Scientist: The target is the sulfur relay complex component TusC (DsrF/TusC family) from Gammaproteobacteria: MSTLIYLSSSPYSSTTIKEALDLALVFGTFGQDIRLAVTGEALALLIDNQTPNARQGKHLHKLLDGLEFYDIEQIYIKQDEIPAATSLWSGVTALDSEEWLNMLNQHQYIYRF

The starting minibinder is: SKELEAQLKELVPKMPRKIREGKRMERETSSGKKKRFYRDEWKKLTRLGRVLKKIYLRVRAAN

This is the structural model for those sequences.
Amino acid sequence: MSTLIYLSSSPYSSTTIKEALDLALVFGTFGQDIRLAVTGEALALLIDNQTPNARQGKHLHKLLDGLEFYDIEQIYIKQDEIPAATSLWSGVTALDSEEWLNMLNQHQYIYRF
Amino acid sequence: SKELEAQLKELVPKMPRKIREGKRMERETSSGKKKRFYRDEWKKLTRLGRVLKKIYLRVRAAN
Repeated sequence: MSTLIYLSSSPYSSTTIKEALDLALVFGTFGQDIRLAVTGEALALLIDNQTPNARQGKHLHKLLDGLEFYDIEQIYIKQDEIPAATSLWSGVTALDSEEWLNMLNQHQYIYRF
Repeated sequence: SKELEAQLKELVPKMPRKIREGKRMERETSSGKKKRFYRDEWKKLTRLGRVLKKIYLRVRAAN
């Protein structure tokens, strides 16, 4: 009965990622088992940027901070996509390639954004 | 996705009920701090309810 929200598009080129995060909060409000996977261009969402020149980034981090209050604590990234010298938002679990595939196969529903 | 549309369709009418419950909790609470907490909660739910309806209509139109 678990649902995965799979984020791969840029958070700064459209409102798609913000809408996906709001959707996760809606599912969490109703107590559904909702998890996130973040890969590709969507990793920009997780970068801890100390010099933001975009209000979108600050707003998106507020949404991320809210996830734990809705019991959304399973947020996955690929280990080999982690930038070596970059600080990431702290609430993620890094998975290797086998763990990533196993994680995907554990979800009844996967919604891609 | 048809699965997503179905999930959202079931949730859309449930959100107004949650919001009304939150407003009742704010009204019935006499402590200023607790009252503000409940107000903040139903305001968040109100925003999420608008998002839910907007996403549902977009998903339905795309299917």

Colleague: All structures and effects on binding here are a prediction model's presumably reasonable guesses, not measurements.

Scientist: What do the binder replacements Q7->I and L11->M do in the first round?

Colleague: They give a predicted loss. Binder Q7 hydrogen-bonds to target Y111, and binder L11 rests against target F27 and F30. Isoleucine cannot make that bond, which may matter, but the variant has no reliable pose to inspect.

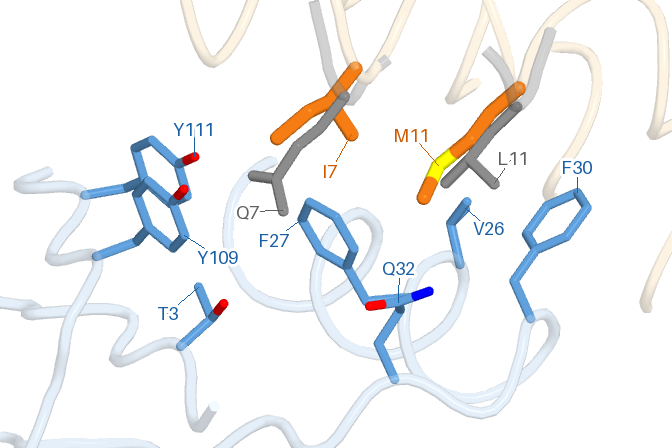
Q7->I and L11->M near target F27, F30 and Y111, with old side chains gray, new ones orange and target residues blue. Throughout, dashed lines are the polar contacts of just the one model drawn; the description keeps to bonds found in a majority of the models.

Scientist: What about L4->T with K35->I?

Colleague: That scores far below the starting design, still our template. In the binder's first helix, L4 contacts target F27 and Y111, while K35 in its second has no steady partner. Lost leucine packing is the likelier cause, though the new pose is uncertain.

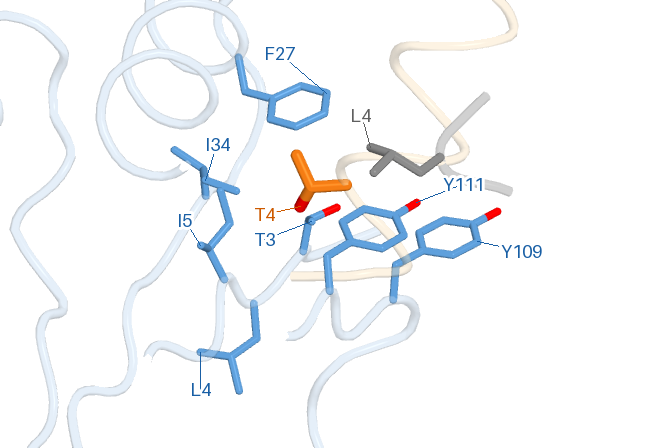
L4->T overlaid on the template's pose, near target F27 and Y111.

Scientist: And L48->K?

Colleague: It is predicted to diminish binding sharply. Binder L48, in the second helix, lies against target L25 and V26. No clear pose emerges with lysine, presumably because a charge suits this nonpolar patch poorly.

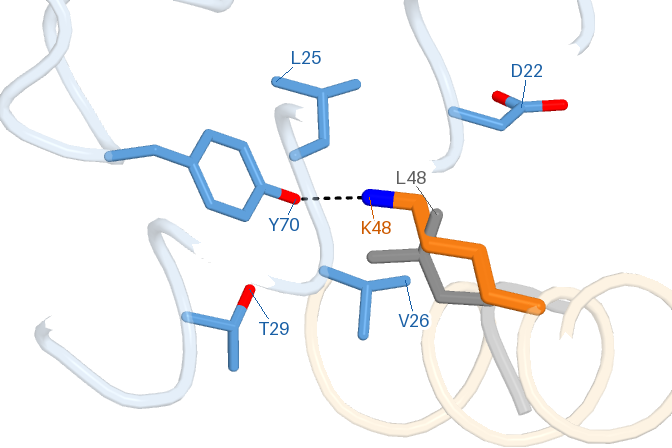
L48->K near target D22, L25 and V26.

Scientist: How do L4->P, M15->Q and K18->R fare?

Colleague: They underperform badly in silico, with no dependable pose. Binder M15 touches target F30, and binder K18 touches target T29 and F30. Proline could distort the first helix and glutamine could weaken nonpolar packing, but their effects cannot be separated.

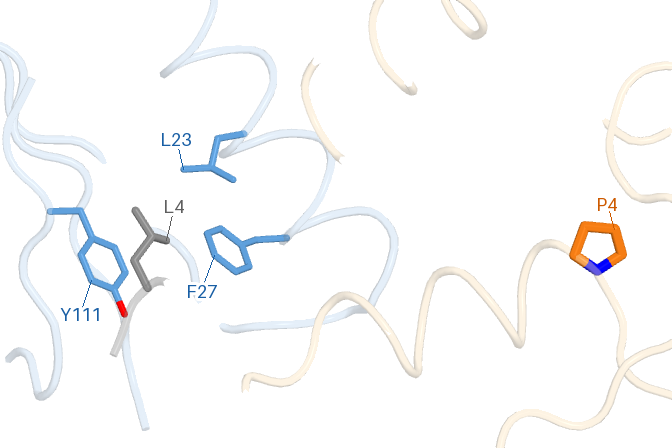
L4->P overlaid on the template's pose, near target L23, F27 and Y111.

Scientist: What follows from L4->A, L11->S and L48->K?

Colleague: A large predicted loss. Three leucines that cover nonpolar target surface disappear, and the binder's placement becomes uncertain. L48->K is damaging alone, so this says little about the other two.

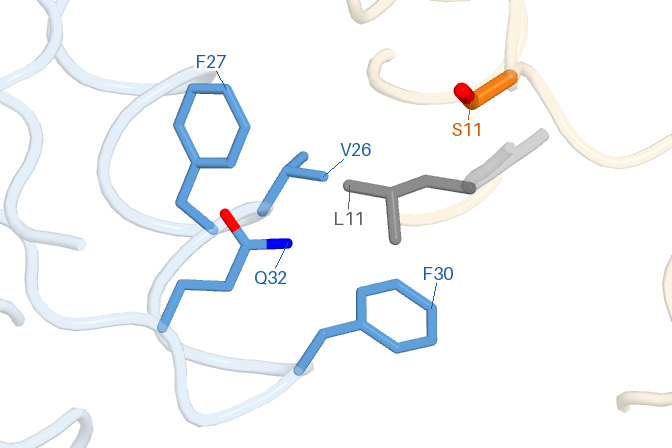
L11->S overlaid on the template's pose, near target F27 and F30.

Scientist: What does K44->E do?

Colleague: The modelled interface improves, and this becomes the template. Binder K44, in the second helix, only grazes target Y70. Glutamate brushes target L25 and Y70, while binder I55 loses contact with target L23. These contacts don't explain the gain.

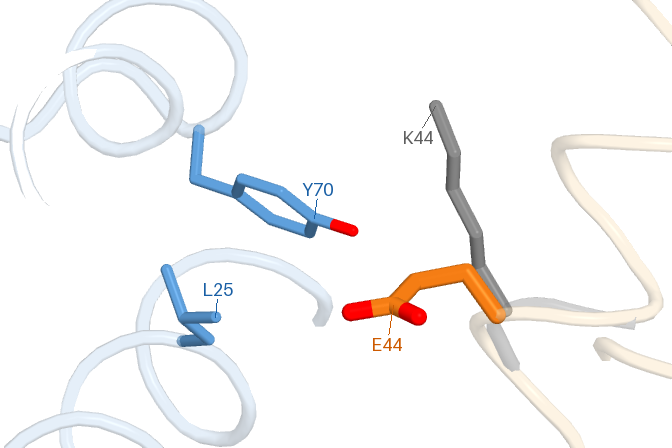
K44->E beside target L25 and Y70.

Scientist: And L4->Q with I55->V?

Colleague: The pair is predicted to boost binding and is carried forward. Binder Q4 gives up leucine's contact with target F27 but stays against Y111, adding backbone-involving hydrogen bonds with target I110 and Y111. Binder V55 keeps the contact with target E19 and recovers L23. Binder Q7 also gains a hydrogen bond to target T3 and contact with Y109, and binder L8 reaches target F27. Glutamine plausibly suits the polar backbone of this target strand, but neither replacement is tested alone.

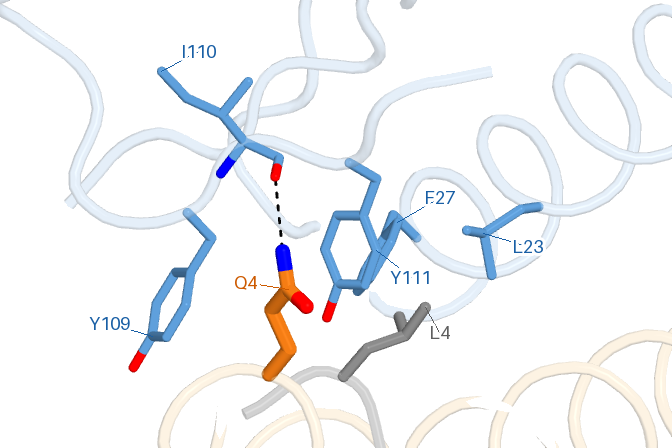
L4->Q near target F27, I110 and Y111.

Scientist: How about L8->M, M15->L and K18->D?

Colleague: They score far below the template. The original first-helix residues together cover target V26, F27, T29, F30 and Y111. Reshaping two and shortening the third to an acid may spoil that fit, though no trustworthy pose shows how.

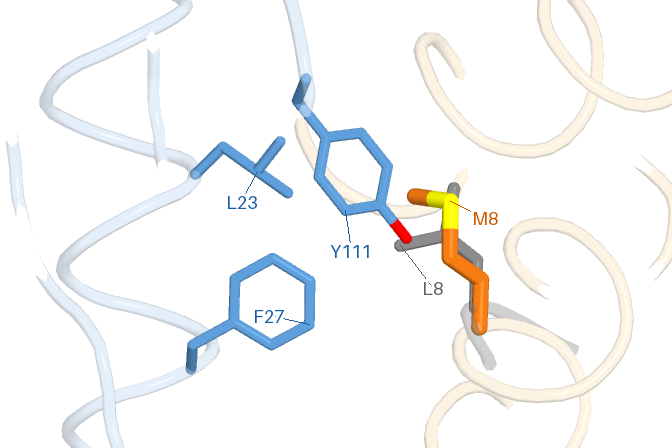
L8->M near target L23, F27 and Y111.

Scientist: What happens with S31->D and K53->L?

Colleague: There is a large predicted loss. Neither binder position, one in a loop and one in the second helix, steadily touches the target before or after, so the contacts offer no explanation.

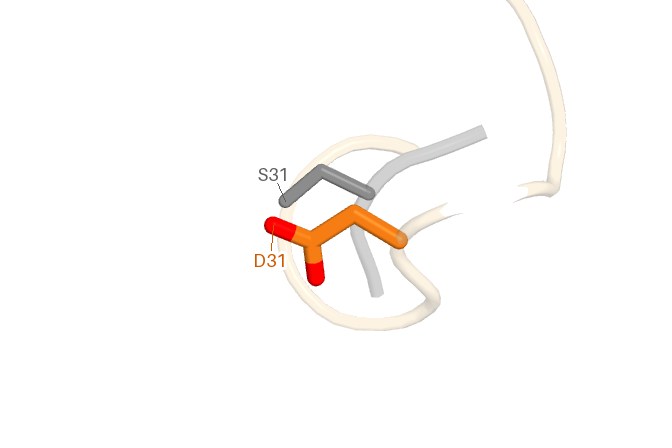
S31->D, with no target residue close enough to draw.

Scientist: And E3->P?

Colleague: It underperforms the template in silico. Both residues, at the start of the first helix, lean on target Y109, and binder L45 gains contact with target T29. The cause isn't evident from that.

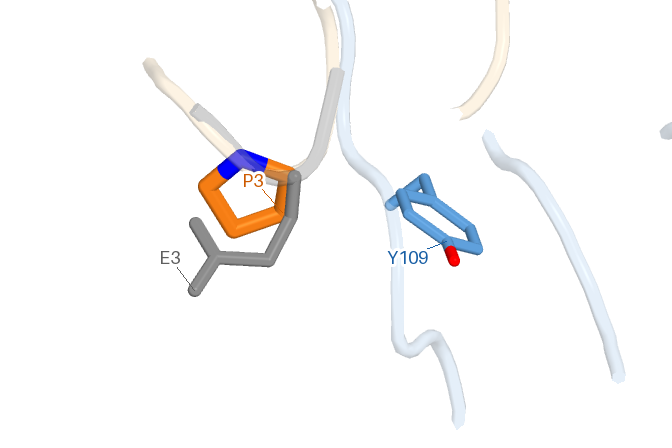
E3->P beside target Y109.

Scientist: What do L11->A and L48->V give?

Colleague: The modelled interface deteriorates greatly, leaving no settled pose. Binder L11 covers target F27 and F30, and binder L48 covers target D22, L25 and V26. Both replacements are nonpolar but smaller, suggesting that reach matters at one or both positions.

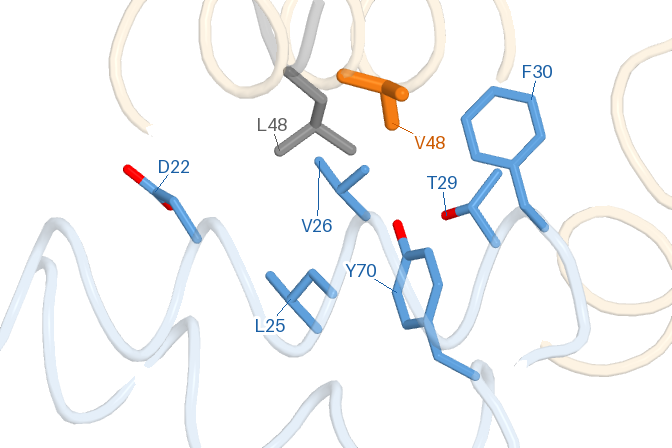
L48->V near target D22, L25 and V26.

Scientist: How does a round with L8->F and E44->A go?

Colleague: It scores far below the template. Binder L8 fits against target F27 and Y111, whereas binder E44 hardly meets the target. A bulky ring might crowd those aromatics, but the variant cannot be placed reliably.

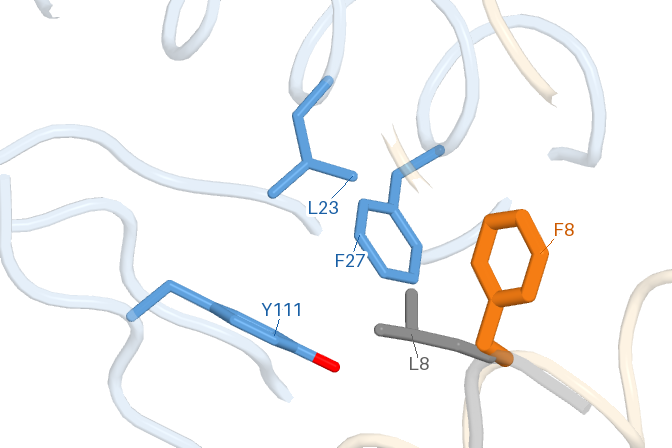
L8->F near target L23, F27 and Y111.

Scientist: What about E3->P, E44->I and R60->K?

Colleague: Together they bring a predicted gain and form the new template. Binder P3 retains the contact with target Y109, binder I44 skims only target Y70, and binder position 60 still has no steady partner. Binder K54 gains contact with target E19, while binder L48 and V55 lose target V26 and L23, respectively. These shifts don't clearly explain the result. E3->P alone is a predicted loss, so the benefit presumably depends on one or both companions.

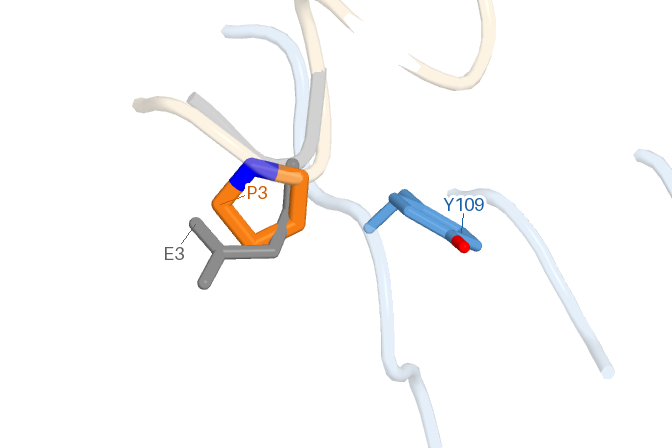
E3->P next to target Y109.

Scientist: And K18->Q with L52->P?

Colleague: They are predicted to diminish binding greatly. Binder K18 meets target T29 and F30, and binder L52 meets target V26. No convincing pose remains. Proline probably disrupts the second helix, though glutamine may contribute.

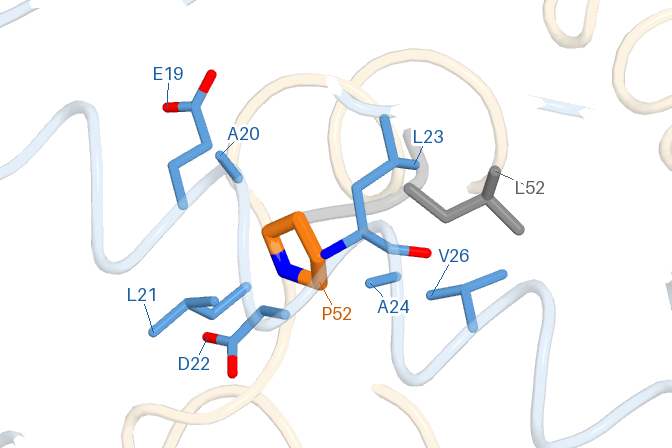
L52->P overlaid on the template's pose, near target D22, L23 and V26.

Scientist: What does K18->I do alone?

Colleague: It scores below the template. The binder's lysine spans target T29 and F30, but isoleucine reaches only F30. Binder M15 also loses target V26, and binder V55 loses target E19. A long, flexible side chain seems to fit better than a branched one.

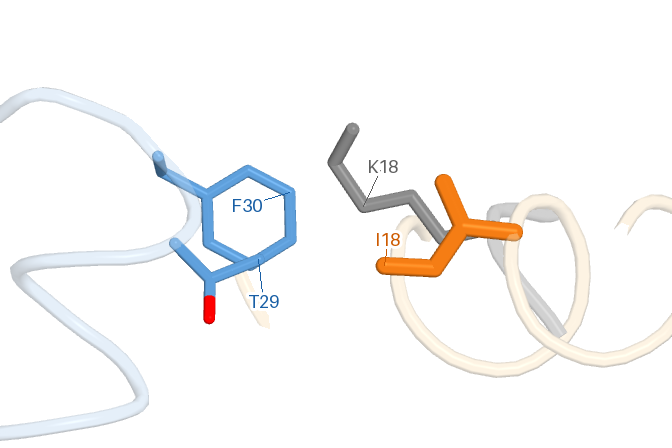
Binder K18->I beside target T29 and F30.

Scientist: How about L11->E with R47->H?

Colleague: That underperforms severely in silico, and the pose is unresolved. A charge replaces the leucine against target F27 and F30. Binder R47, although near the like-charged target K18, forms a salt bridge with target D22 that a shorter, mostly neutral histidine is unlikely to keep. Either change could be responsible.

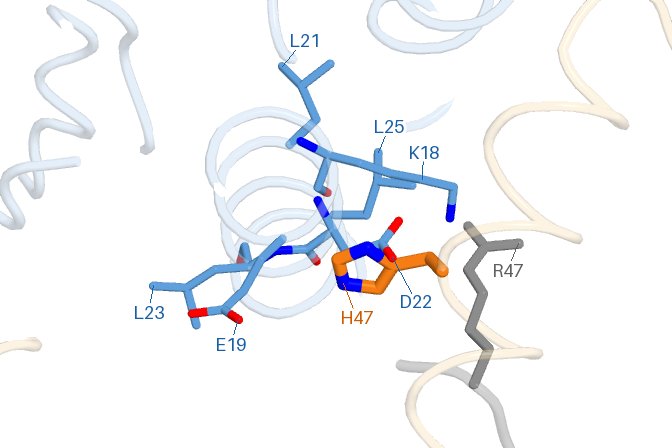
R47->H overlaid on the template's pose, near target K18 and D22.

Scientist: Which design is best overall?

Colleague: The one carrying E3->P, L4->Q, K44->I (by way of glutamate), I55->V and R60->K. It scores far above the start, with a confidently predicted interface: SKPQEAQLKELVPKMPRKIREGKRMERETSSGKKKRFYRDEWKILTRLGRVLKKVYLRVKAAN

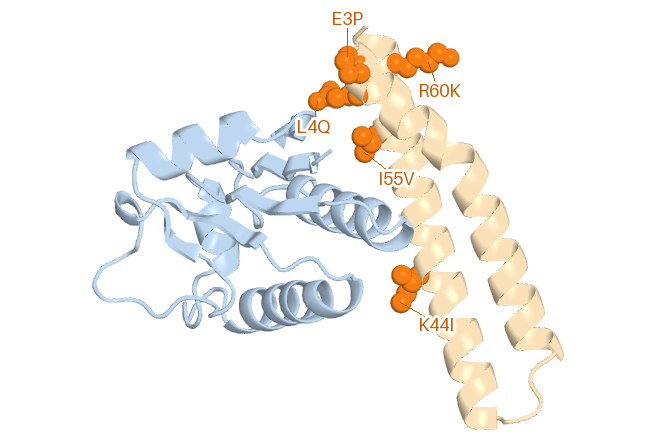
The final complex, with the target pale blue, the binder pale orange and side chains that differ from the start as orange spheres.

Scientist: So what does this target want from a binder?

Colleague: The predictions favor nonpolar cover over the target's helical patch of L25, V26, F27 and F30, supplied by binder L8, L11, M15, L48 and L52, with the long binder K14 and K18 alongside. Polar contacts flank it. Binder Q4 and Q7 hydrogen-bond to the target's strands at T3, I110 and Y111. Positive side chains meet the target's acids, with binder R47 pairing with target D22, and binder K54 and R58 with target E19.

They disfavor a charge at binder position 48 and isoleucine at 18. Less certainly, because those replacements come in groups, they also disfavor shrinking binder L11 or L48, charging L11, enlarging L8, removing Q7's hydrogen bonds, or putting proline inside the second helix.